Researcher: The target is a cyclic nucleotide-binding domain-containing protein from Nitrospinota.

Target sequence: MSNAGPLCIGASVGSPFNMGISFMTPDEVLWLKPLLKQTRVFSVLTDSELEDFLNEMGIYDFKAGEVIIKQGEEADLFFVVYKGEVKVTVKRMFFKTVEMSHLKPGEIFGEMALLTYHNRTATLCAVKDTTCFVLFKSSFQYLVEKNPLFKNHVKAVVREREEELKKI

Starting minibinder: MPRKLKLSEVLRAFEELKAQGGTMEDFEEFAAFLRRSSELSRPQVEITIFFLRQMLKRHVRRRDAQ

Computed backbone of the complex, before any changes:
């Protein structure tokens, strides 16, 4: 692990270009489904509706030290950690880089990024070889538009999140 | 000097590819361009390409079925 200095290796390892993303296997779907049912966004979906989202998801292998998302980038990705570990860091105007947390298997990043039009507020870096399930915002939106009741639920979740932020 | 593309610009370029009747071969050229020219991290660019490819496949299938 080379995360002792700057939070994430700034220079990409010169790995051969590869297409390291694929669709989920049935066993991976079975693992992920109950976790998504526990989230605010996906909890109201029937099994059949949730399977539509699972079929749109991919699985990606990140190498140790690889930057997954850099703070300030536009990014339309939702992640669930399957294996490995992700470090979450934030650089603030008054502060140097601050390590906020680690994400472990079963933990989620970017649920609200599917719903809002914001740049990423944190940098995510793989601490070791890490596998994540991923969902693209446009794929999420496509399925939301096909389900008016879910669309209304999504709007309510956004509203509740915004109310929570006002209580700071 | 070529400017690096951010995600919103990538998505607009993709929508233009679709609107112009782009083929899957056209998409692979577009993907190669994105790998060289986007601001996205390597994982994010590959993930984006994966999802955009699936969206174009769906779009082309619908276009050909009509």
């Amino acid at each position: 692990m080379s995360n002792a200095g700057p939070l994430c290796i700034g220079a990409s390892v010169g790995s051969p270009f590869n297409m390291g993303i694929s669709f989920m296997t049935p066993d991976e779907v079975l693992w992920l489904k109950p976790l998504l049912k526990q989230t605010r966004v996906f909890s109201v979906l029937t099994d059949s509706e949730l399977e539509d989202f699972l079929n749109e998801m991919g699985i990606y292998d990140f190498k140790a030290g690889e930057v997954i998302i850099k703070q300030g980038e536009e990014a339309d990705l939702f992640f669930v950690v399957y294996k490995g570990e992700v470090k979450v860091t934030v650089k603030r105007m008054f502060f140097k880089t601050v390590e906020m947390s680690h994400l472990k298997p079963g933990e989620i990043f970017g649920e609200m990024a599917l719903l809002t039009y914001h740049n990423r507020t944190a940098t995510l870096c793989a601490v070791k070889d890490t596998t994540c399930f991923v969902l693209f915002k446009s794929s999420f939106q496509y399925l939301v538009e096909k389900n008016p009741l879910f669309k209304n639920h999504v709007k309510a979740v956004v509203r509740e999140r915004e109310e929570e932020l006002k209580k700071i | 000097m070529p400017r690096k593309l951010k995600l919103s610009e990538v998505l607009r370029a993709f929508e233009e590819l679709k609107a112009q009747g782009g083929t899957m071969e056209d998409f692979e050229e577009f993907a190669a361009f994105l790998r060289r020219s986007s601001e996205l991290s390597r994982p994010q660019v590959e993930i984006t390409i994966f999802f955009l490819r699936q969206m174009l496949k769906r779009h082309v299938r619908r276009r050909d079925a009509q």

Modeller: Every structure and outcome here comes from computation, not from measurement.

Researcher: Would changing the binder's lysine 6 to threonine, proline 43 to leucine and isoleucine 47 to leucine strengthen its grip?

Modeller: No, the predicted grip is far weaker, with no reliable placement on the target. In the starting design, Lys6 touches the target's Glu74, Pro43 its Tyr60, Phe62 and Glu66, and Ile47 its Ile21, Tyr60, Leu77 and Val134. Shape may matter on that largely hydrophobic surface, but the edits can't be separated.

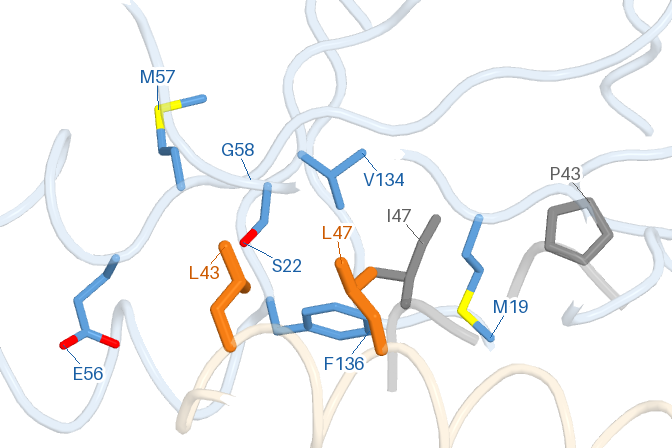
Binder edits isoleucine 47 to leucine and proline 43 to leucine near target Met19, Val134 and Phe136, with old side chains gray, new ones orange and target residues blue. Each close-up shows one of several predicted models, with close polar atoms joined by dashes; some don't hold up in repeat predictions, and the text doesn't count them.

Researcher: Is leucine 7 to phenylalanine, with isoleucine 47 to lysine and phenylalanine 50 to leucine, an upgrade or a downgrade?

Modeller: A predicted downgrade, and the binder's position becomes uncertain. Its Leu7 normally lies along the target's Glu74 to Asp76, and its Phe50 covers the target's Ile21, Ser22, Phe23 and Gly58. Lys47 would put a charge among nonpolar side chains, a plausible cost.

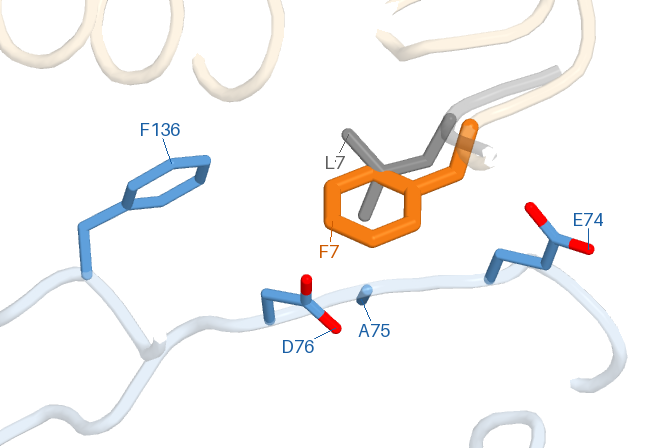
Leucine 7 to phenylalanine, overlaid on the earlier pose, by target Glu74, Ala75 and Asp76.

Researcher: Would I regret ordering arginine 35 to methionine with phenylalanine 50 to isoleucine?

Modeller: Probably; predicted binding gets much worse, with no dependable pose. The binder's Arg35 only grazes the target's Met19, so I suspect the loss of the broad ring at binder position 50.

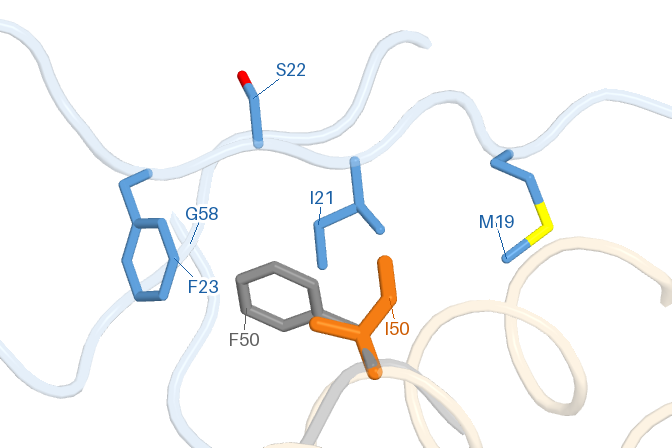
Phenylalanine 50 to isoleucine, overlaid on the earlier pose, by target Ile21, Ser22 and Phe23.

Researcher: Would glutamate 46 to lysine and threonine 48 to leucine tighten the hold?

Modeller: No, the modelled hold weakens. The binder's Glu46 rests on the target's Met19, and its Thr48 on the target's Phe136. The variant can't be placed with confidence, and those old contacts don't explain why.

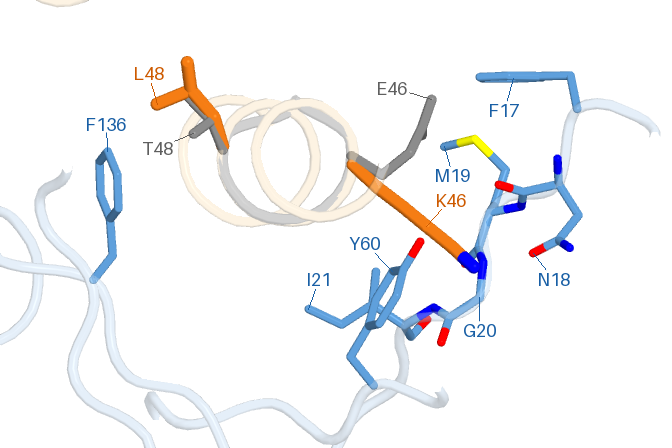
Glutamate 46 to lysine and threonine 48 to leucine, overlaid on the earlier pose, near target Met19 and Phe136.

Researcher: Upgrade or downgrade: glutamine 44 to isoleucine, threonine 48 to aspartate and arginine 58 to lysine?

Modeller: A large predicted downgrade, without a settled pose. The binder gives up Gln44's hydrogen bond to the backbone of target Glu74, and its Asp48 would bring a charge beside target Phe136. Its Lys58 stays positive but may not reproduce arginine's salt bridge to target Glu56. Any of these could contribute.

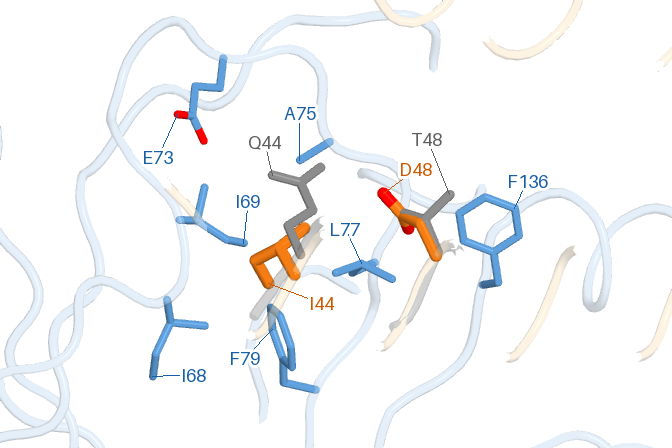
Glutamine 44 to isoleucine and threonine 48 to aspartate, overlaid on the earlier pose, near target Leu77 and Phe136.

Researcher: Are proline 43 to glutamate, isoleucine 47 to valine and phenylalanine 51 to tyrosine edits I'd regret?

Modeller: Probably; expected binding falls sharply and the docking is unresolved. The binder's Phe51 sits against the target's Met57, Val134, Leu135 and Phe136, where an added hydroxyl might lack a partner. Binder Val47 would fill less space, and Glu43 might be repelled by target Glu66.

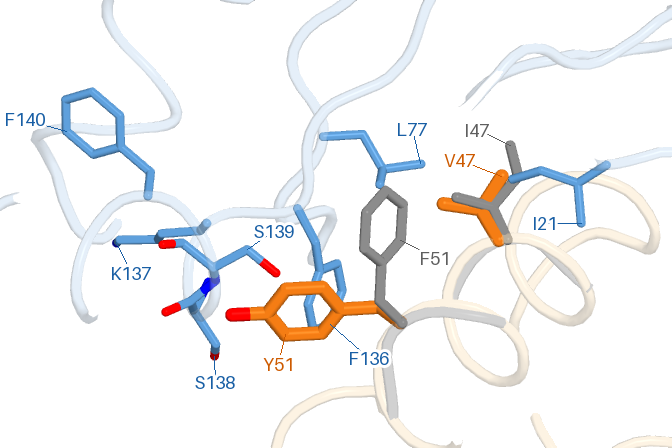
Phenylalanine 51 to tyrosine and isoleucine 47 to valine, overlaid on the earlier pose, near target Ile21, Leu77 and Phe136.

Researcher: Would glutamine 44 to isoleucine with threonine 48 to isoleucine strengthen the grip?

Modeller: Yes, the predicted gain is large, and this becomes the working design. Binder Ile44 trades the hydrogen bond to target Glu74 for contact with target Leu77. Binder Ile48 keeps the Phe136 contact and also reaches Leu77. A helical turn apart, the two plausibly form a continuous nonpolar face. Since Ile44 also appears in a much weaker variant, its companions evidently matter.

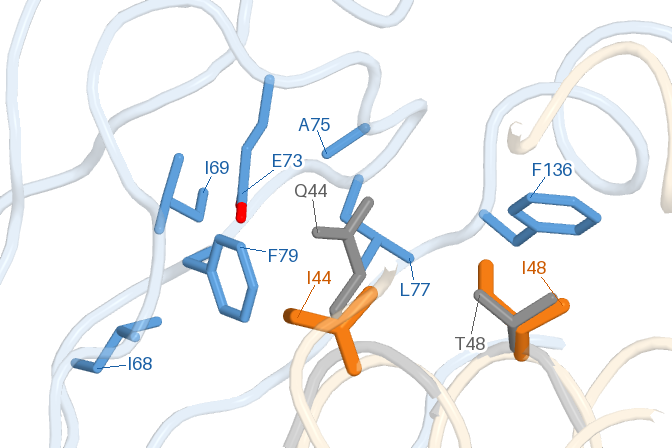
Glutamine 44 to isoleucine and threonine 48 to isoleucine, by target Ile68, Leu77 and Phe136.

Researcher: Is phenylalanine 51 to valine, with arginine 62 to methionine, a step up or down?

Modeller: A long step down in the prediction, leaving no trustworthy pose. The binder's Arg62 only brushes the target's Tyr142. The likelier cause is that valine is too small to replace the binder's Phe51 across target Val134 to Phe136.

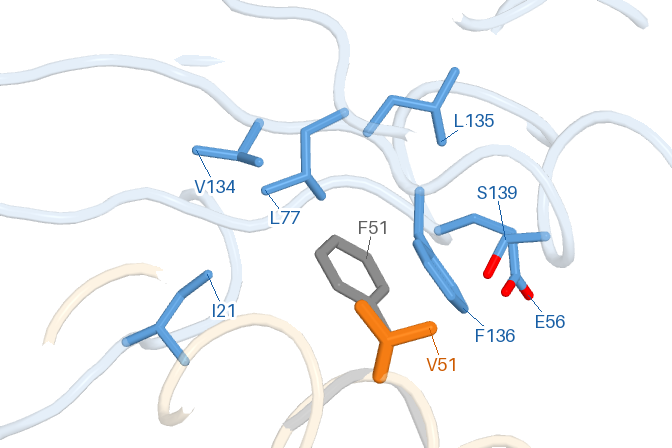
Phenylalanine 51 to valine, overlaid on the earlier pose, by target Val134, Leu135 and Phe136.

Researcher: Would I regret arginine 42 to serine, glutamine 54 to tyrosine and arginine 62 to isoleucine?

Modeller: No, predicted binding improves, and all three enter the working design. Binder Gln54 touches only target Phe23, whereas Tyr54 also packs against target Glu56 and hydrogen-bonds to it. That may drive the gain, since binder positions 42 and 62 have little target contact either way. It comes despite binder Leu7 losing its backbone hydrogen bond to target Glu74, and Ile47 its contact with target Val134.

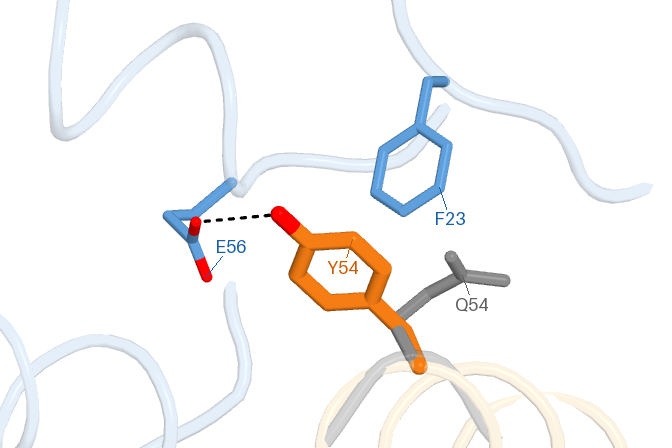
Glutamine 54 to tyrosine, by target Phe23 and Glu56.

Researcher: Would isoleucine 44 to methionine, phenylalanine 50 to tyrosine and phenylalanine 51 to asparagine improve the grip?

Modeller: No, the computed grip is much weaker and no pose is convincing. All three edits alter nonpolar contacts. My main suspect is the binder's Asn51, a small polar amide replacing the ring against target Val134 to Phe136.

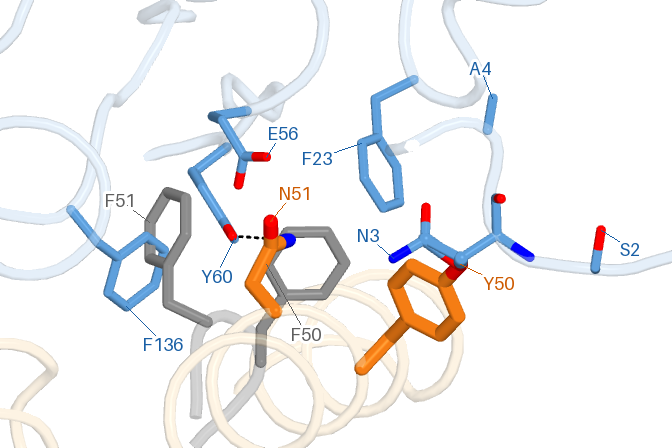
Phenylalanine 51 to asparagine and phenylalanine 50 to tyrosine, near target Phe23, Tyr60 and Phe136.

Researcher: Upgrade or downgrade: leucine 52 to isoleucine with tyrosine 54 to threonine?

Modeller: A large predicted downgrade. Binder Thr54 keeps target Phe23 but no longer reaches Glu56, and binder Ile52 only skims target Phe136, where leucine packs. Both new side chains branch close to the backbone, which may also suit the helix less. Hydrogen bonds regained from binder Leu7 and Ser8 to target Glu74 don't compensate.

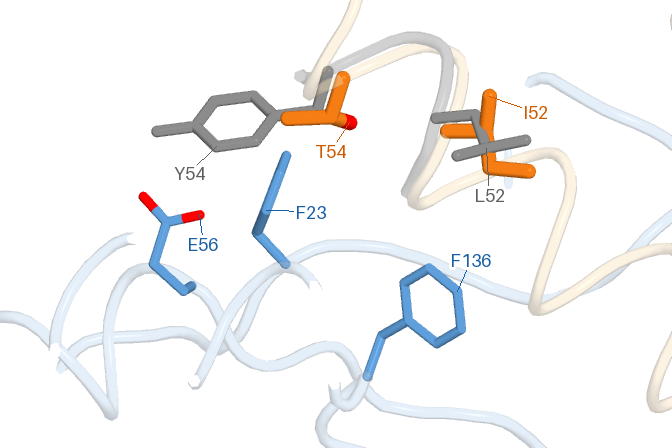
Tyrosine 54 to threonine and leucine 52 to isoleucine, by target Phe23, Glu56 and Phe136.

Researcher: Is valine 10 to glutamine with phenylalanine 50 to tryptophan an order I'd regret?

Modeller: Probably; modelled binding is far worse, with no firm placement. The binder's Val10 has no consistent target contact, while its Phe50 lies over target Ile21 to Phe23. The larger ring may fit poorly with its present neighbours, but the contacts don't settle that.

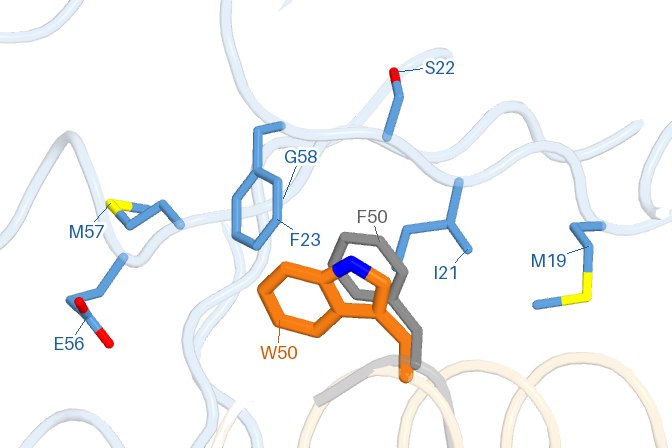
Phenylalanine 50 to tryptophan, overlaid on the earlier pose, by target Ile21, Phe23 and Met57.

Researcher: Would leucine 7 to lysine, leucine 11 to glutamine and phenylalanine 50 to tyrosine strengthen binding?

Modeller: No, predicted binding drops steeply and the pose is in doubt. Lysine might seem suited to the target's acidic Glu74 and Asp76, but the binder's Leu7 packs there, and its Leu11 meets target Phe136. Making both polar may strip the first helix of useful packing, though binder Tyr50 could also contribute.

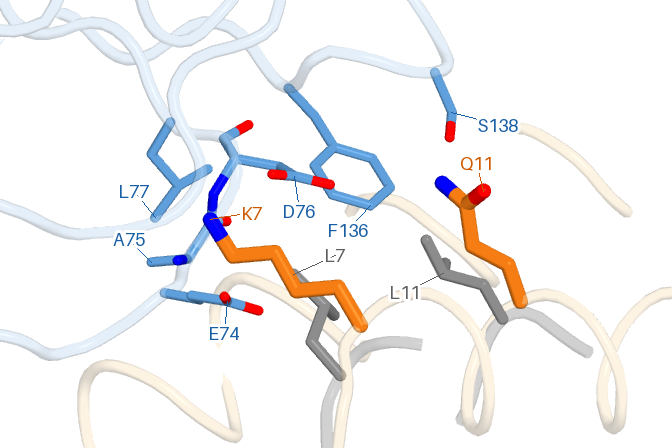
Leucine 7 to lysine and leucine 11 to glutamine, overlaid on the earlier pose, by target Glu74, Asp76 and Phe136.

Researcher: Are arginine 3 to lysine, isoleucine 48 to valine and tyrosine 54 to arginine an upgrade or a downgrade?

Modeller: A predicted downgrade. Binder Arg54 keeps target Phe23, forms a salt bridge with Glu56 and hydrogen-bonds to the backbone of Asn55 and Glu56, which looks favorable. Binder position 3 stays clear of the target. Val48 still touches target Phe136, but its smaller size may be the cost; the contacts alone don't explain the drop.

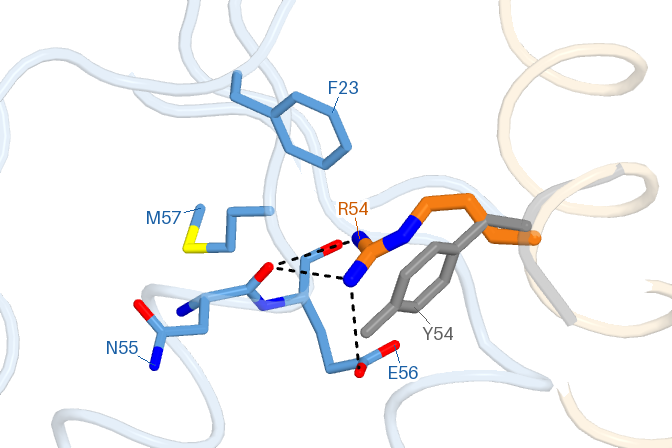
Tyrosine 54 to arginine, by target Phe23, Asn55 and Glu56.

Researcher: Would I regret combining valine 10 to glutamine, phenylalanine 50 to tryptophan and tyrosine 54 to arginine?

Modeller: No, predicted binding improves, and this is now the working design. Binder Trp50 covers target Ile21 to Phe23 and extends to Met57 and Gly58. Binder Arg54 again makes its salt bridge and backbone hydrogen bonds, while Gln10 has no lasting target contact. Binder residues 6 to 8 also gain contacts with target Glu74.

The same edits at 10 and 50 fare far worse alongside Tyr54, so arginine makes the difference in this setting. Perhaps its flexible chain accommodates tryptophan better than a neighbouring ring does.

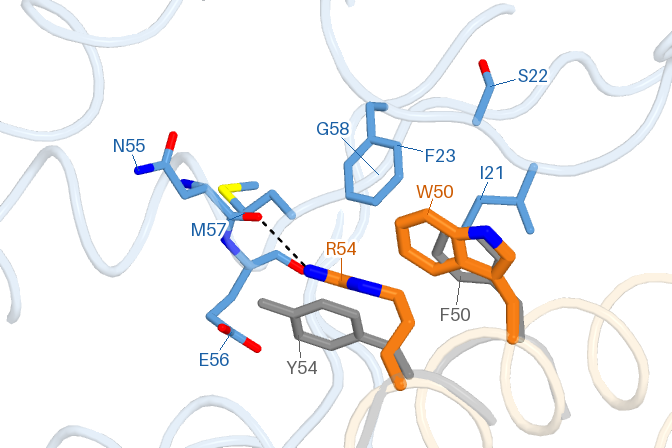
Phenylalanine 50 to tryptophan and tyrosine 54 to arginine, by target Phe23, Asn55, Glu56 and Met57.

Researcher: Would leucine 7 to tryptophan, phenylalanine 51 to serine and methionine 55 to glutamate tighten the grip?

Modeller: No, the expected grip is far looser. Binder Ser51 keeps target Phe136 but loses Val134 and Leu135, and binder residues 6 to 8 let go of target Glu74. New hydrogen bonds, including binder Trp7 to target Asp76 and binder Glu55 to target Ser138, apparently can't repay those losses.

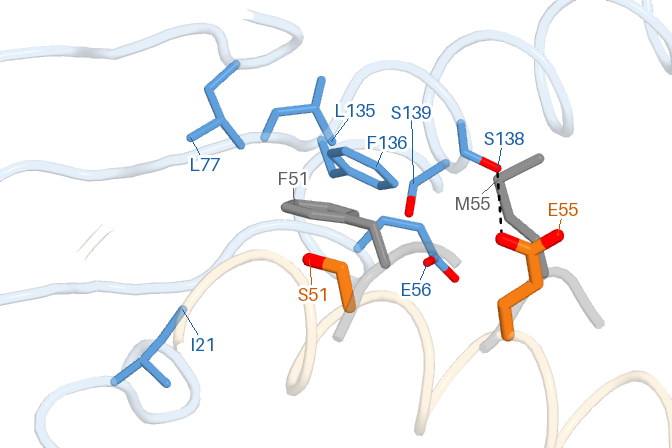
Phenylalanine 51 to serine and methionine 55 to glutamate, by target Leu135, Phe136 and Ser138.

Researcher: Is leucine 40 to phenylalanine with isoleucine 48 to alanine a step up or down?

Modeller: A large step down in predicted binding. Binder Phe40 spreads from target Glu73 onto Glu74 and Ala75, but binder Ala48 loses target Leu77, keeping only Phe136. Hydrophobic bulk at 48 seems worth more than extra contact with that acidic loop.

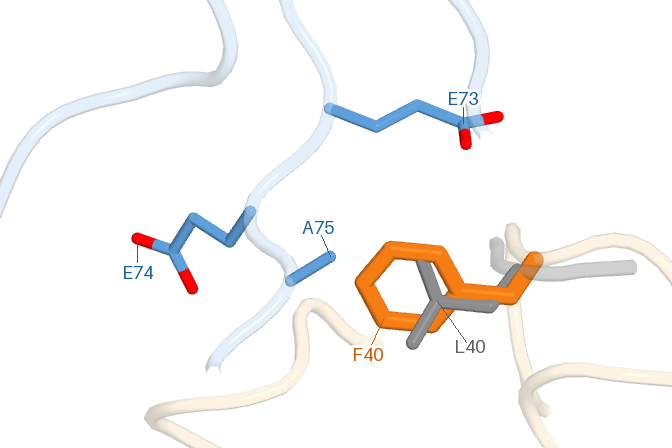
Leucine 40 to phenylalanine, by target Glu73, Glu74 and Ala75.

Researcher: Would I regret lysine 6 to threonine, tryptophan 50 to phenylalanine and arginine 54 to glutamine?

Modeller: Probably; computed binding gets worse. Binder Phe50 loses target Met57, and Gln54 keeps only target Phe23, without the salt bridge or backbone hydrogen bonds. Binder Thr6 scarcely meets target Glu74. Added packing by binder Pro43 and Ile47 on target Phe62 apparently falls short of making up for this.

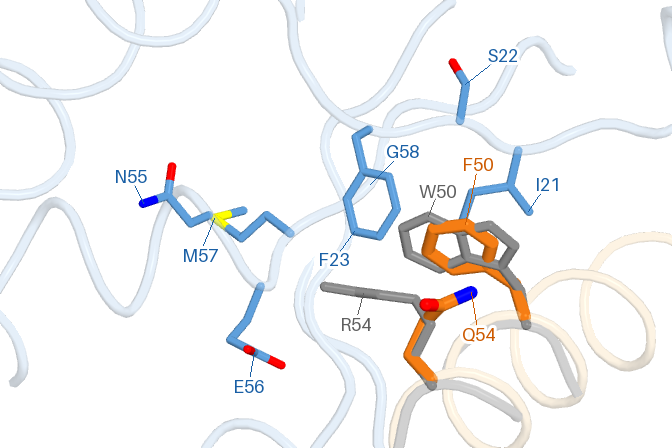
Tryptophan 50 to phenylalanine and arginine 54 to glutamine, by target Phe23, Glu56 and Met57.

Researcher: Would glutamate 39 to lysine, phenylalanine 51 to tryptophan and arginine 54 to aspartate strengthen the hold?

Modeller: No, the predicted hold is much weaker, with no reliable pose. Binder Asp54 would face target Glu56 with a like charge, and Trp51 may be too bulky for its site. Binder Glu39 only grazes target Glu73 and Glu74, so lysine there may offer little.

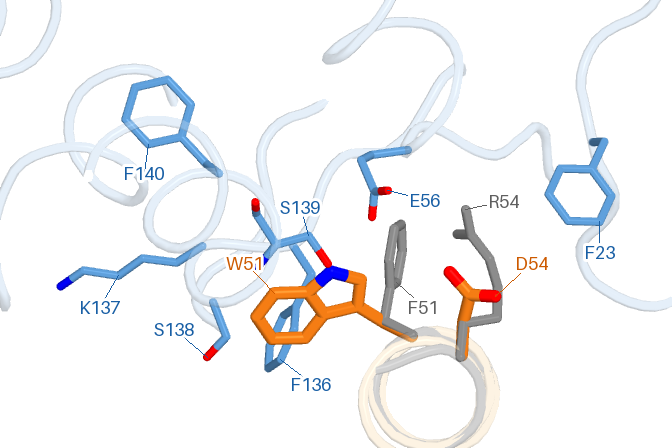
Phenylalanine 51 to tryptophan and arginine 54 to aspartate, overlaid on the earlier pose, by target Glu56 and Phe136.

Researcher: Which design comes out best overall?

Modeller: The working design carrying Gln10, Ser42, Ile44, Ile48, Trp50, Arg54 and Ile62. Its modelled interface is confident, and its predicted binding is far better than the start's.

Final sequence: MPRKLKLSEQLRAFEELKAQGGTMEDFEEFAAFLRRSSELSSPIVEIIIWFLRRMLKRHVRIRDAQ

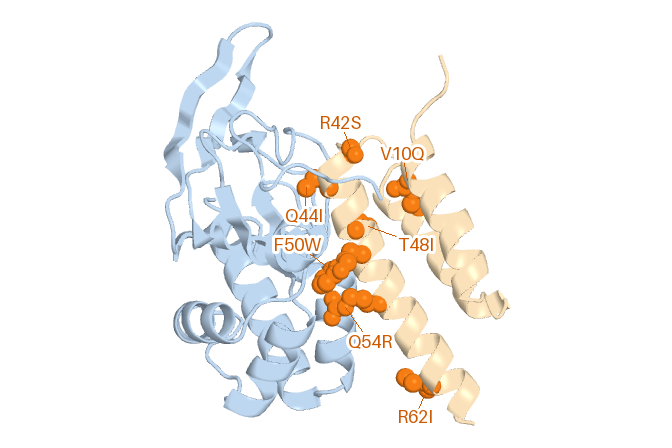
The final complex, with the target pale blue, the binder pale orange and side chains differing from the start as orange spheres.

Researcher: What does this target want from a binder?

Modeller: The predictions favor a hydrophobic face on the binder's third helix, though combined edits leave individual contributions uncertain. Isoleucines at 44, 47 and 48 gather around target Leu77, with Pro43 on target Tyr60 and Leu52 on target Phe136. Phe51 covers target Val134 to Phe136, and every variant replacing it fares far worse.

Alongside, they favor Trp50 over target Ile21 to Phe23 when paired with Arg54, which joins binder Arg58 in salt-bridging target Glu56. Near the binder's N-terminus, Leu7 and Ser8 hold target Glu74, and Leu11 meets target Phe136.

They argue against charged or smaller side chains in the hydrophobic face, short or acidic residues at 54, tryptophan at 50 beside tyrosine at 54, and giving up the packing at 51 for hydrogen bonds elsewhere.